# Antibody substitutions against a DUF2452 domain-containing protein

The target is a DUF2452 domain-containing protein from the FCB group: MKKKPDNVADKPSILPYGTNVGAPAIKPNDVGVWRSEKIIKTNQYFEAKFNEIKEDYKKLIENYEWNKLVYASDFKFEPEKGKIYFLYQKKDETLFLSLIEPDMWDKIFVGAFKLDSENKWIKLEKVE

The starting antibody Fv, numbered sequentially along its heavy (H:) and light (L:) chains: VH: QVQLQQSGPELEKPGASVKISCKASGYTFTRYAMNWVKQSHGKSLEWIGLIFPDAIYISYNQKFRGKATLTVDKSSSTAYMDLLSLTSEDSAVYFCARSLTARSALDYWGSGTPVTVSS VL: DIELTQSPAIMSASPGEKVTMTCSASSSSKSMHWYQQKSGTSPKRWIYDTSNLASGVPGRFSGSGSGNSYSLTISSVEAEDDATYYCQQFLRGLLTFGSGTKVEIK

The two are predicted to dock like this:
């Protein structure tokens, strides 16, 4: 079925990119099945690419926030690169870092972390 | 209103495996350990192990190493236990139960999943 | 060798009686937890950290003890207290339950 022509991106907007920003799209023209089909495939490509960037941005912010928390936590030792450390919460909600595993004592476990070669704390998805 | 909803009864043959689920709701799944407990026919409770979902940190009762495998799916707030190489001694009711830390009491329990291993 | 021995295994009581059950730990503990289980149901947290009552637990229940010996007391039993009570500790990476005390109310 043919659609009436529509202007491509006739009202593009500049939005602060964050979790509430939608992917940009090209509106199909009413010019025939072939052109409409190609525009749809092109929009799918840009939507996929936009979603990849959105996820990467979310991961970057999460990694930054974890690094801020771990570096602000209480520890009196110099962490070894590549070694696993465990982050715990004290009763006053302040954080501290320890080598003691979560099942060896009565502390609220927050997460497991490893210091990488660039001195970034990497939050582990599983402890191996 | 914390709830732990367990999968339904299982009937299996010796040598088979079974996977039991425990879906959590009403709380932040990654902030608590999930424990698994076996209750054999009229007997006391036996702890199988616990899993901390955030970093997938697992601690097993040595008795159940090789028998049970604990996993989680954080996106669905669901904990799983696989029981391998079933025998009649594995026939029991299996509970999931939550704790804040490893030493904290098990404050909420699932309704239990009966597993029967037929001969 | 971590073991919790509950005593007595079974007891009978009439409504209004005071009952006390004990939990002996083979290894010293800083605290003890208690669970109530009625037939065909899941255990419920009853007493935690030795003496704190869980939400909804009647005031007639109390817990005490330290080290190797802990107790649960019901000051004046009621029919609804008919259940099995389990003690529990976590020590050196192992969560251990006691053998249970079955309370039968006549």
């Amino acid at each position: 079925m043919k659609k009436k022509p529509d202007n491509v991106a006739d009202k593009p907007s500049i939005l602060p990119y964050g979790t509430n920003v939608g992917a940009p799209a090209i509106k199909p023209n009413d010019v025939g099945v072939w052109r409409s089909e190609k525009i749809i495939k092109t929009n799918q490509y840009f939507e996929a690419k936009f979603n990849e960037i959105k996820e990467d941005y979310k991961k970057l912010i999460e990694n930054y926030e974890w690094n801020k928390l771990v570096y602000a936590s209480d520890f009196k030792f110099e962490p070894e690169k590549g070694k696993i450390y465990f982050l715990y919460q004290k009763k006053d909600e302040t954080l501290f870092l320890s080598l003691i595993e979560p099942d060896m004592w009565d502390k609220i476990f927050v997460g497991a972390f490893k210091l990488d070669s660039e001195n970034k704390w990497i939050k582990l998805e599983k402890v191996e | 209103q914390v709830q732990l909803q367990q999968s339904g009864p299982e009937l299996e043959k010796p040598g088979a495996s079974v996977k039991i689920s425990c879906k959590a709701s009403g709380y932040t799944f990654t902030r608590y350990a999930m424990n698994w407990v076996k209750q054999s026919h009229g007997k006391s409770l036996e702890w199988i192990g616990l899993i901390f979902p955030d970093a997938i940190y697992i601690s097993y009762n040595q008795k159940f190493r090789g028998k049970a495998t604990l996993t989680v799916d954080k996106s669905s707030s669901t904990a799983y236990m696989d029981l391998l190489s079933l025998t009649s001694e594995d026939s029991a009711v299996y509970f999931c139960a939550r704790s804040l830390t490893a030493r904290s009491a098990l404050d909420y329990w699932g309704s239990g999943t009966p597993v029967t291993v037929s001969s | 060798d971590i073991e919790l021995t509950q005593s007595p295994a079974i007891m009978s009581a009439s409504p209004g009686e005071k009952v006390t059950m004990t939990c002996s730990a083979s290894s010293s503990s800083k605290s003890m937890h208690w669970y109530q289980q009625k037939s065909g149901t899941s255990p419920k947290r009853w007493i935690y950290d030795t003496s704190n009552l869980a939400s909804g637990v009647p005031g007639r229940f109390s817990g005490s003890g330290s080290g190797n010996s802990y107790s649960l007391t019901i000051s004046s039993v009621e029919a609804e207290d008919d259940a099995t009570y389990y003690c529990q500790q976590f020590l050196r990476g192992l969560l251990t339950f006691g053998s249970g005390t079955k309370v039968e109310i006549k």

All structures and binding effects here are computed predictions, not measurements.

## 1. H:A55L and L:F90S

H:A55 rests against target F109 and A112 and shares a backbone hydrogen bond with V127, while L:F90 touches D103 (unprefixed residues are the target's). How do H:A55L and L:F90S look for binding?

Poor; predicted binding deteriorates sharply, with no reliable pose. Leucine may crowd a small site, or serine may sacrifice useful aromatic contact. The start remains the running best.

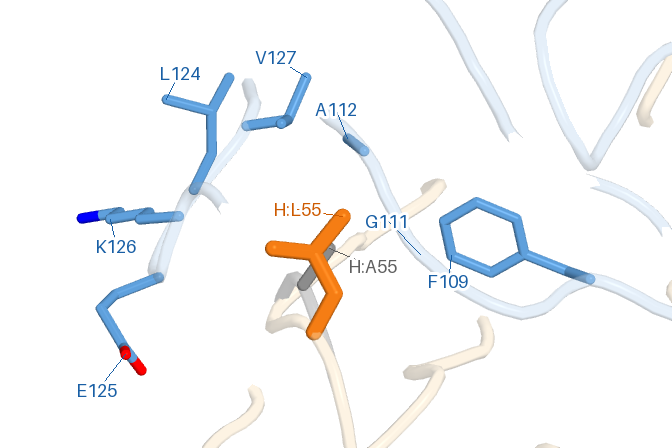
H:A55L near F109, A112 and V127, with the old side chain gray, the new one orange and target residues blue. The close-ups each come from a single predicted structure, whose polar contacts are dashed; the discussion ignores those that don't recur across predictions.

## 2. H:Y57F and H:R103I

H:Y57 hydrogen-bonds to E101 and D103 and touches F86, P102 and V127. H:R103 lies against W105 and D106. Should we expect H:Y57F and H:R103I to boost binding?

No, expect a steep decline. The new contacts are uncertain, but losing both a hydroxyl and a positive charge plausibly suits this acidic loop badly.

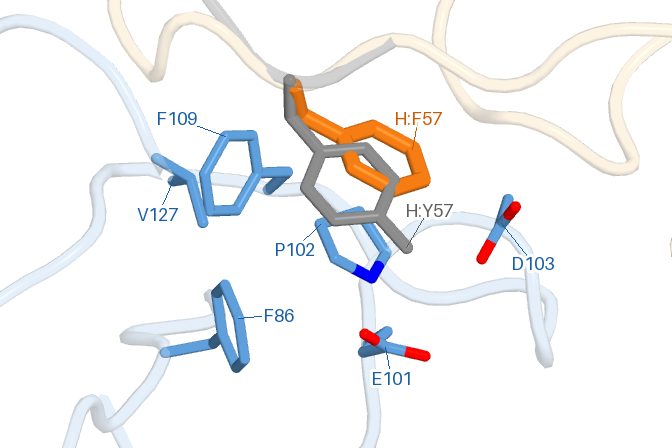
H:Y57F overlaid on the earlier pose, near E101, P102 and D103.

## 3. H:D54S and H:A102M

H:D54 forms a salt bridge with K123, and H:A102 touches D103. What is the binding verdict on H:D54S with H:A102M?

Unfavorable: much weaker predicted binding, without a dependable structure. Serine cannot keep the salt bridge, and methionine may be too long for its site.

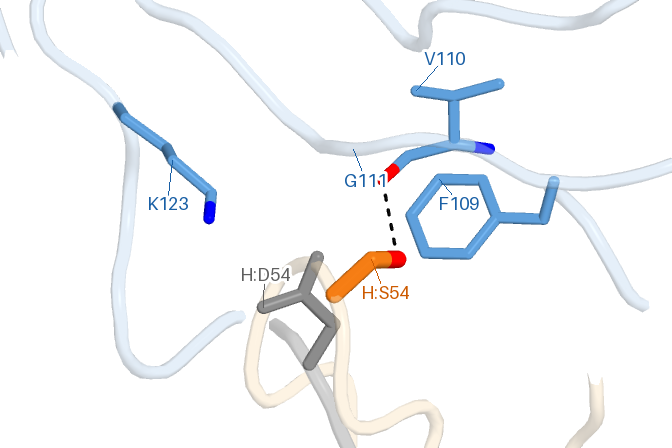
H:D54S near V110, G111 and K123.

## 4. H:F52W and H:T101D

H:F52 sits against P102 and F109. H:T101 hydrogen-bonds to D106 and contacts K107 and I108. How does binding look with H:F52W and H:T101D?

Very poor, according to the prediction, which leaves the pose unresolved. One likely problem is repulsion between the new aspartate and D106.

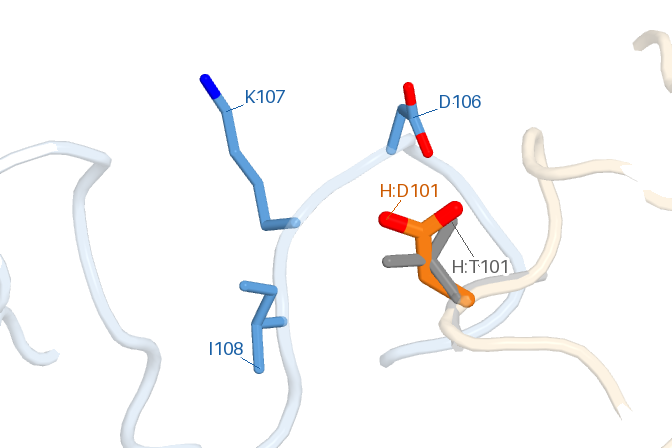
H:T101D overlaid on the earlier pose, near D106, K107 and I108.

## 5. H:F52N and H:S59N

H:F52 covers P102 and F109, while H:S59 hydrogen-bonds to D103. Is a boost likely from H:F52N and H:S59N?

No, expect a decline. The antibody cannot be placed reliably, though a small polar amide is presumably a poor replacement for a ring on this hydrophobic patch. H:N59 may also contribute.

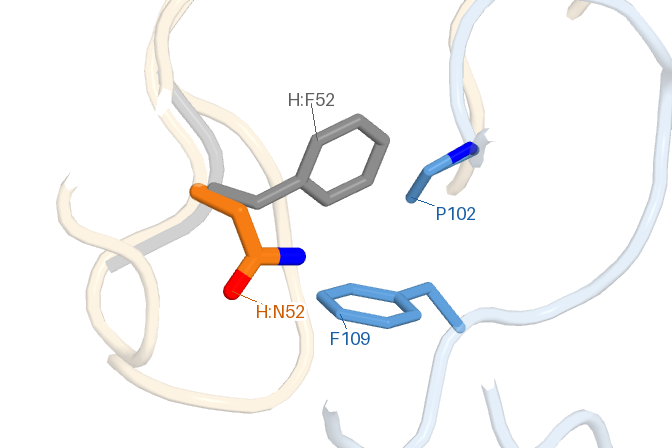
H:F52N overlaid on the earlier pose, near P102 and F109.

## 6. H:F52Y and H:D54Y

With H:F52 on P102 and F109 and H:D54 paired with K123, what is the verdict on H:F52Y and H:D54Y?

Unfavorable: modelled binding is far weaker, and the geometry is uncertain. The lost charge pair, extra bulk or a hydroxyl on a nonpolar surface could each be responsible.

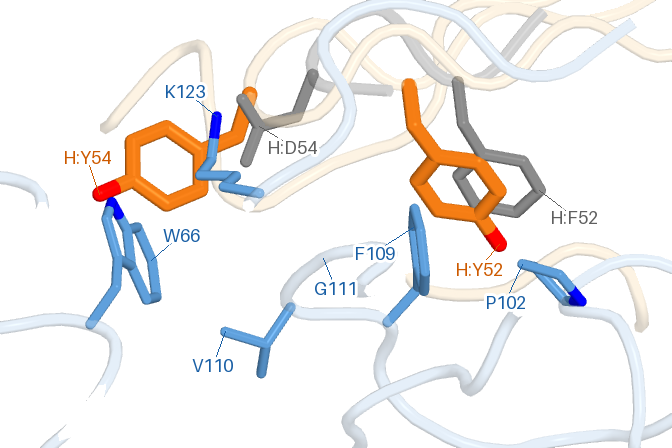
H:D54Y and H:F52Y near P102, F109 and K123.

## 7. H:F52W and H:S59V

H:F52 still meets P102 and F109, and H:S59 still bonds to D103. How do H:F52W and H:S59V look?

Unremarkable, with predicted binding about unchanged, so the start stays the running best. H:W52 keeps both partners, suggesting room for a larger ring. H:V59 touches D103 without a hydrogen bond. Elsewhere, H:Y57 loses its packing against D103 and H:R31 gains a hydrogen bond to Q89, so gains and losses may cancel.

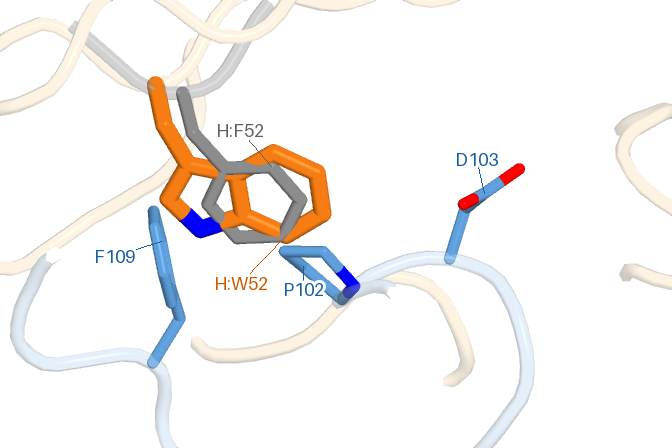
H:F52W near P102, D103 and F109.

## 8. H:A55S and H:L100Q

H:A55 contacts F109, A112 and the V127 backbone, and H:L100 leans on I108. Should we expect H:A55S and H:L100Q to strengthen binding?

Yes, a boost is predicted, and both substitutions enter the running best. H:S55 nestles against F109, G111 and A112 and hydrogen-bonds to the backbones of A112 and L124, while H:Q100 keeps the I108 contact. A small hydroxyl satisfying backbone groups is a plausible explanation, although glutamine's share cannot be separated.

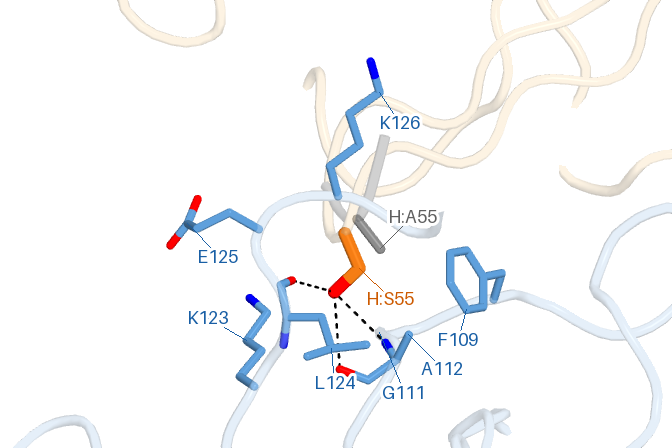
H:A55S near F109, G111, A112 and L124.

## 9. H:R31Y and H:R103F

H:R31 only grazes I108, F109 and V110, whereas H:R103 rests on W105 and D106. What is the binding verdict on H:R31Y with H:R103F?

Unfavorable: computed binding falls a long way, and no trustworthy pose emerges. Removing both positive charges may reduce attraction to the acidic loop, or the rigid rings may fit badly.

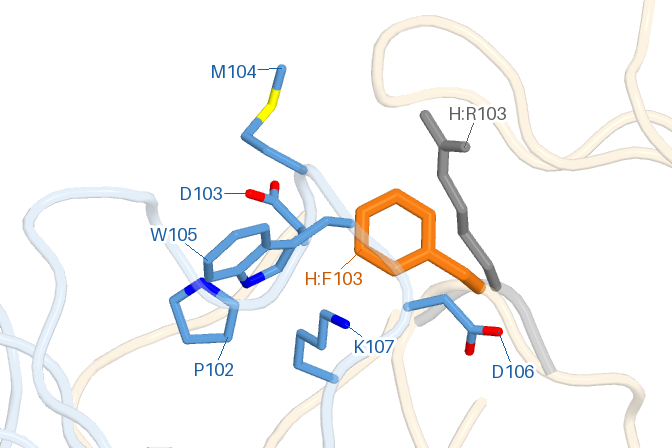
H:R103F overlaid on the earlier pose, near W105 and D106.

## 10. H:I56Y and H:S59H

H:I56 touches K126 and pairs its backbone with those of E125 and V127. H:S59 hydrogen-bonds to D103. How do H:I56Y and H:S59H look for binding?

Poor; predicted binding deteriorates greatly. The arrangement is unresolved, but both side chains grow and might push these hydrogen-bonding partners apart.

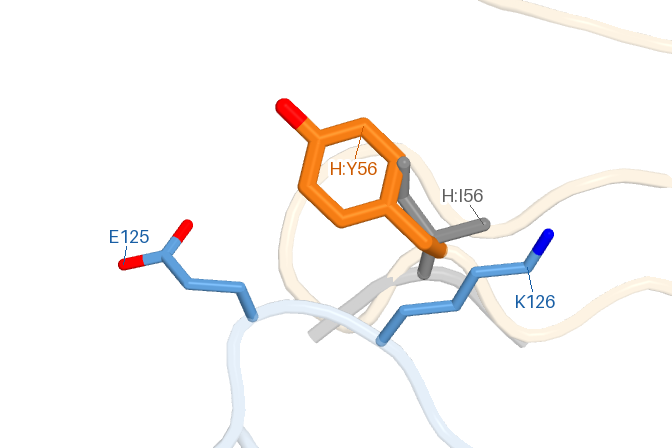
H:I56Y overlaid on the earlier pose, near E125 and K126.

## 11. H:S55A and H:T101G

H:S55 bonds to the A112 and L124 backbones, and H:T101 bonds to D106 while touching K107 and I108. Should H:S55A and H:T101G boost binding?

No, expect a large decline, with no reliable pose. Both hydroxyls disappear. Since the starting design accommodates H:A55, suspicion falls more on glycine, which gives up threonine's packing and may loosen the loop.

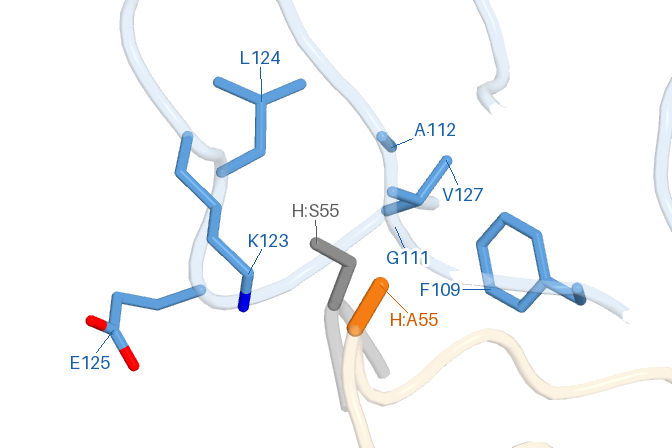
H:S55A near G111, A112 and L124.

## 12. H:A102S and L:G93H

H:A102 sits against D103, which L:G93 scarcely reaches. What is the verdict on H:A102S with L:G93H?

Favorable: predicted binding is stronger, and this design becomes the running best. H:S102 hydrogen-bonds to the P102 and W105 backbones, while L:H93 hydrogen-bonds to D103 and touches M104. H:R103 also gains a bond to the D103 backbone, though H:S55 loses contact with F109. A richer polar network around the loop probably accounts for the gain.

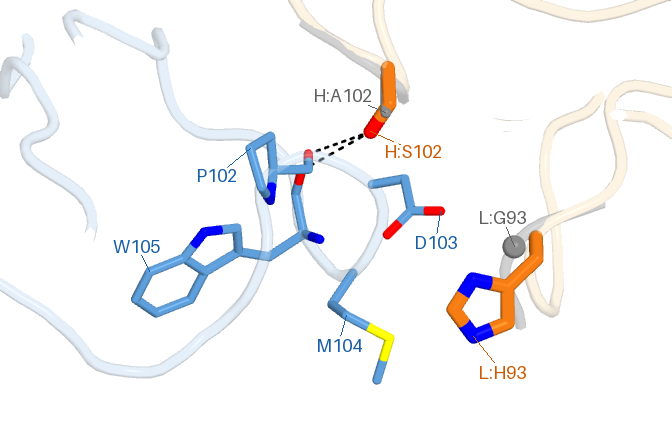
H:A102S and L:G93H near P102, D103, M104 and W105.

## 13. H:S102A and L:F90Y

H:S102 bonds to the P102 and W105 backbones, and L:F90 now only brushes D103. How do H:S102A and L:F90Y look?

Promising: modelled binding improves, and both substitutions carry forward. L:Y90 presses against D103 and hydrogen-bonds to its backbone. H:A102 still touches D103, but serine's bonds vanish, as does the bond from H:R103 to the D103 backbone. Tyrosine's hydroxyl may outweigh those losses. Only L:Y90 and L:H93 distinguish this design from design 8, so that pair helps without H:S102.

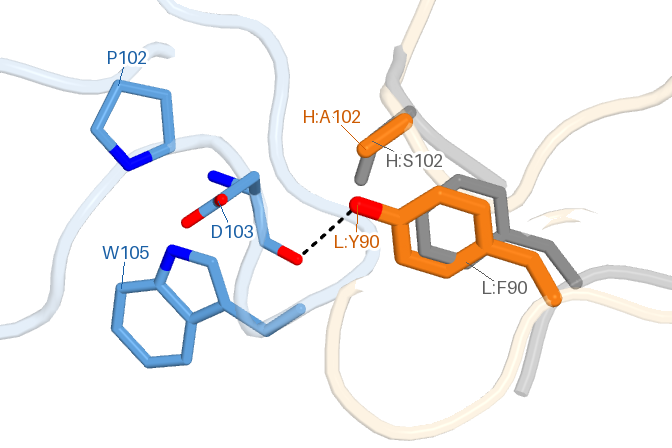
H:S102A and L:F90Y near P102, D103 and W105.

## 14. H:D54N and L:H93G

H:D54 pairs with K123 but lies near the like-charged E125. L:H93 bonds to D103 and touches M104. Should we expect a boost from H:D54N and L:H93G?

No, a decline is predicted. H:N54 hydrogen-bonds to K123 and the V110 backbone, while L:G93 hardly meets D103. H:S55 regains F109, but H:K74 now sits near the similarly positive K123. Losing the salt bridge and histidine's contacts probably costs more than relieving repulsion from E125 returns.

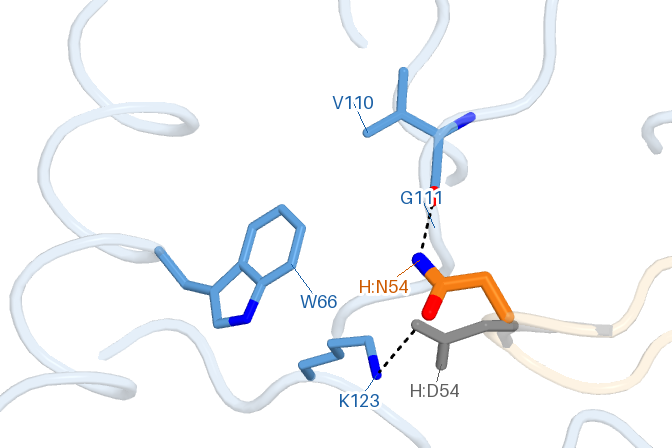
H:D54N near V110, G111 and K123.

## 15. H:F52Y and H:Y57R

H:F52 contacts P102 and F109. H:Y57 bonds to E101 and D103 and lies against P102 and V127. What is the binding verdict on H:F52Y with H:Y57R?

Unfavorable: far weaker predicted binding, with no dependable contacts to inspect. Arginine's charge may not compensate for the lost ring, but H:F52Y, also present in design 6, could be responsible too.

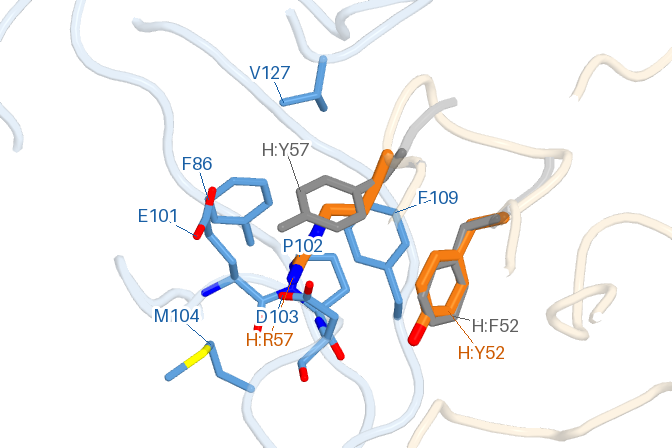
H:Y57R and H:F52Y overlaid on the earlier pose, near E101, P102, D103 and F109.

## What the target wants from a binder

Design 13 is the overall best, carrying H:A55S, H:L100Q, L:F90Y and L:G93H. It is predicted to bind far better than the start, with a confidently modelled interface.

Its sequence is: VH: QVQLQQSGPELEKPGASVKISCKASGYTFTRYAMNWVKQSHGKSLEWIGLIFPDSIYISYNQKFRGKATLTVDKSSSTAYMDLLSLTSEDSAVYFCARSQTARSALDYWGSGTPVTVSS VL: DIELTQSPAIMSASPGEKVTMTCSASSSSKSMHWYQQKSGTSPKRWIYDTSNLASGVPGRFSGSGSGNSYSLTISSVEAEDDATYYCQQYLRHLLTFGSGTKVEIK

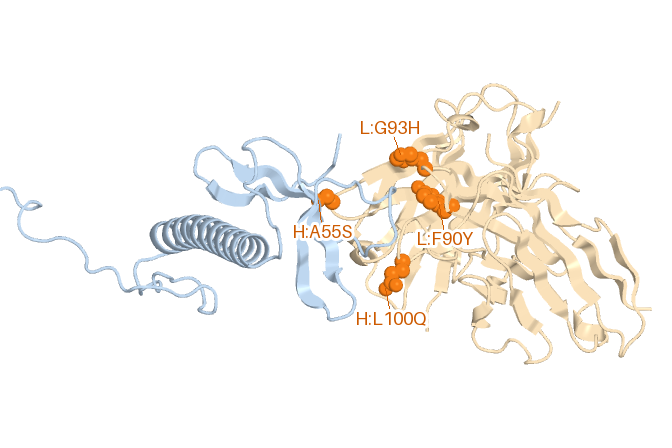
The final complex, with the target pale blue, the binder pale orange and side chains that differ from the start as orange spheres.

The predictions favor hydrogen-bonding side chains around the acidic loop from E101 to D106. H:Y57, H:S59, L:Y90 and L:H93 converge on D103, while H:T101 and H:R103 engage D106 and a small residue fits at H:102. The P102 and F109 patch appears to suit phenylalanine or tryptophan at H:52.

Along the target's C-terminal stretch, the favored design places a small hydroxyl at H:55, pairs backbones through H:I56, and matches H:D54 with K123 and H:K74 with E125.

The predictions disfavor designs that add bulk at H:55, H:56 or H:102, remove the charge at H:54 or H:103, or replace H:Y57 or H:T101. Because the substitutions come in pairs, each single-position preference remains an inference.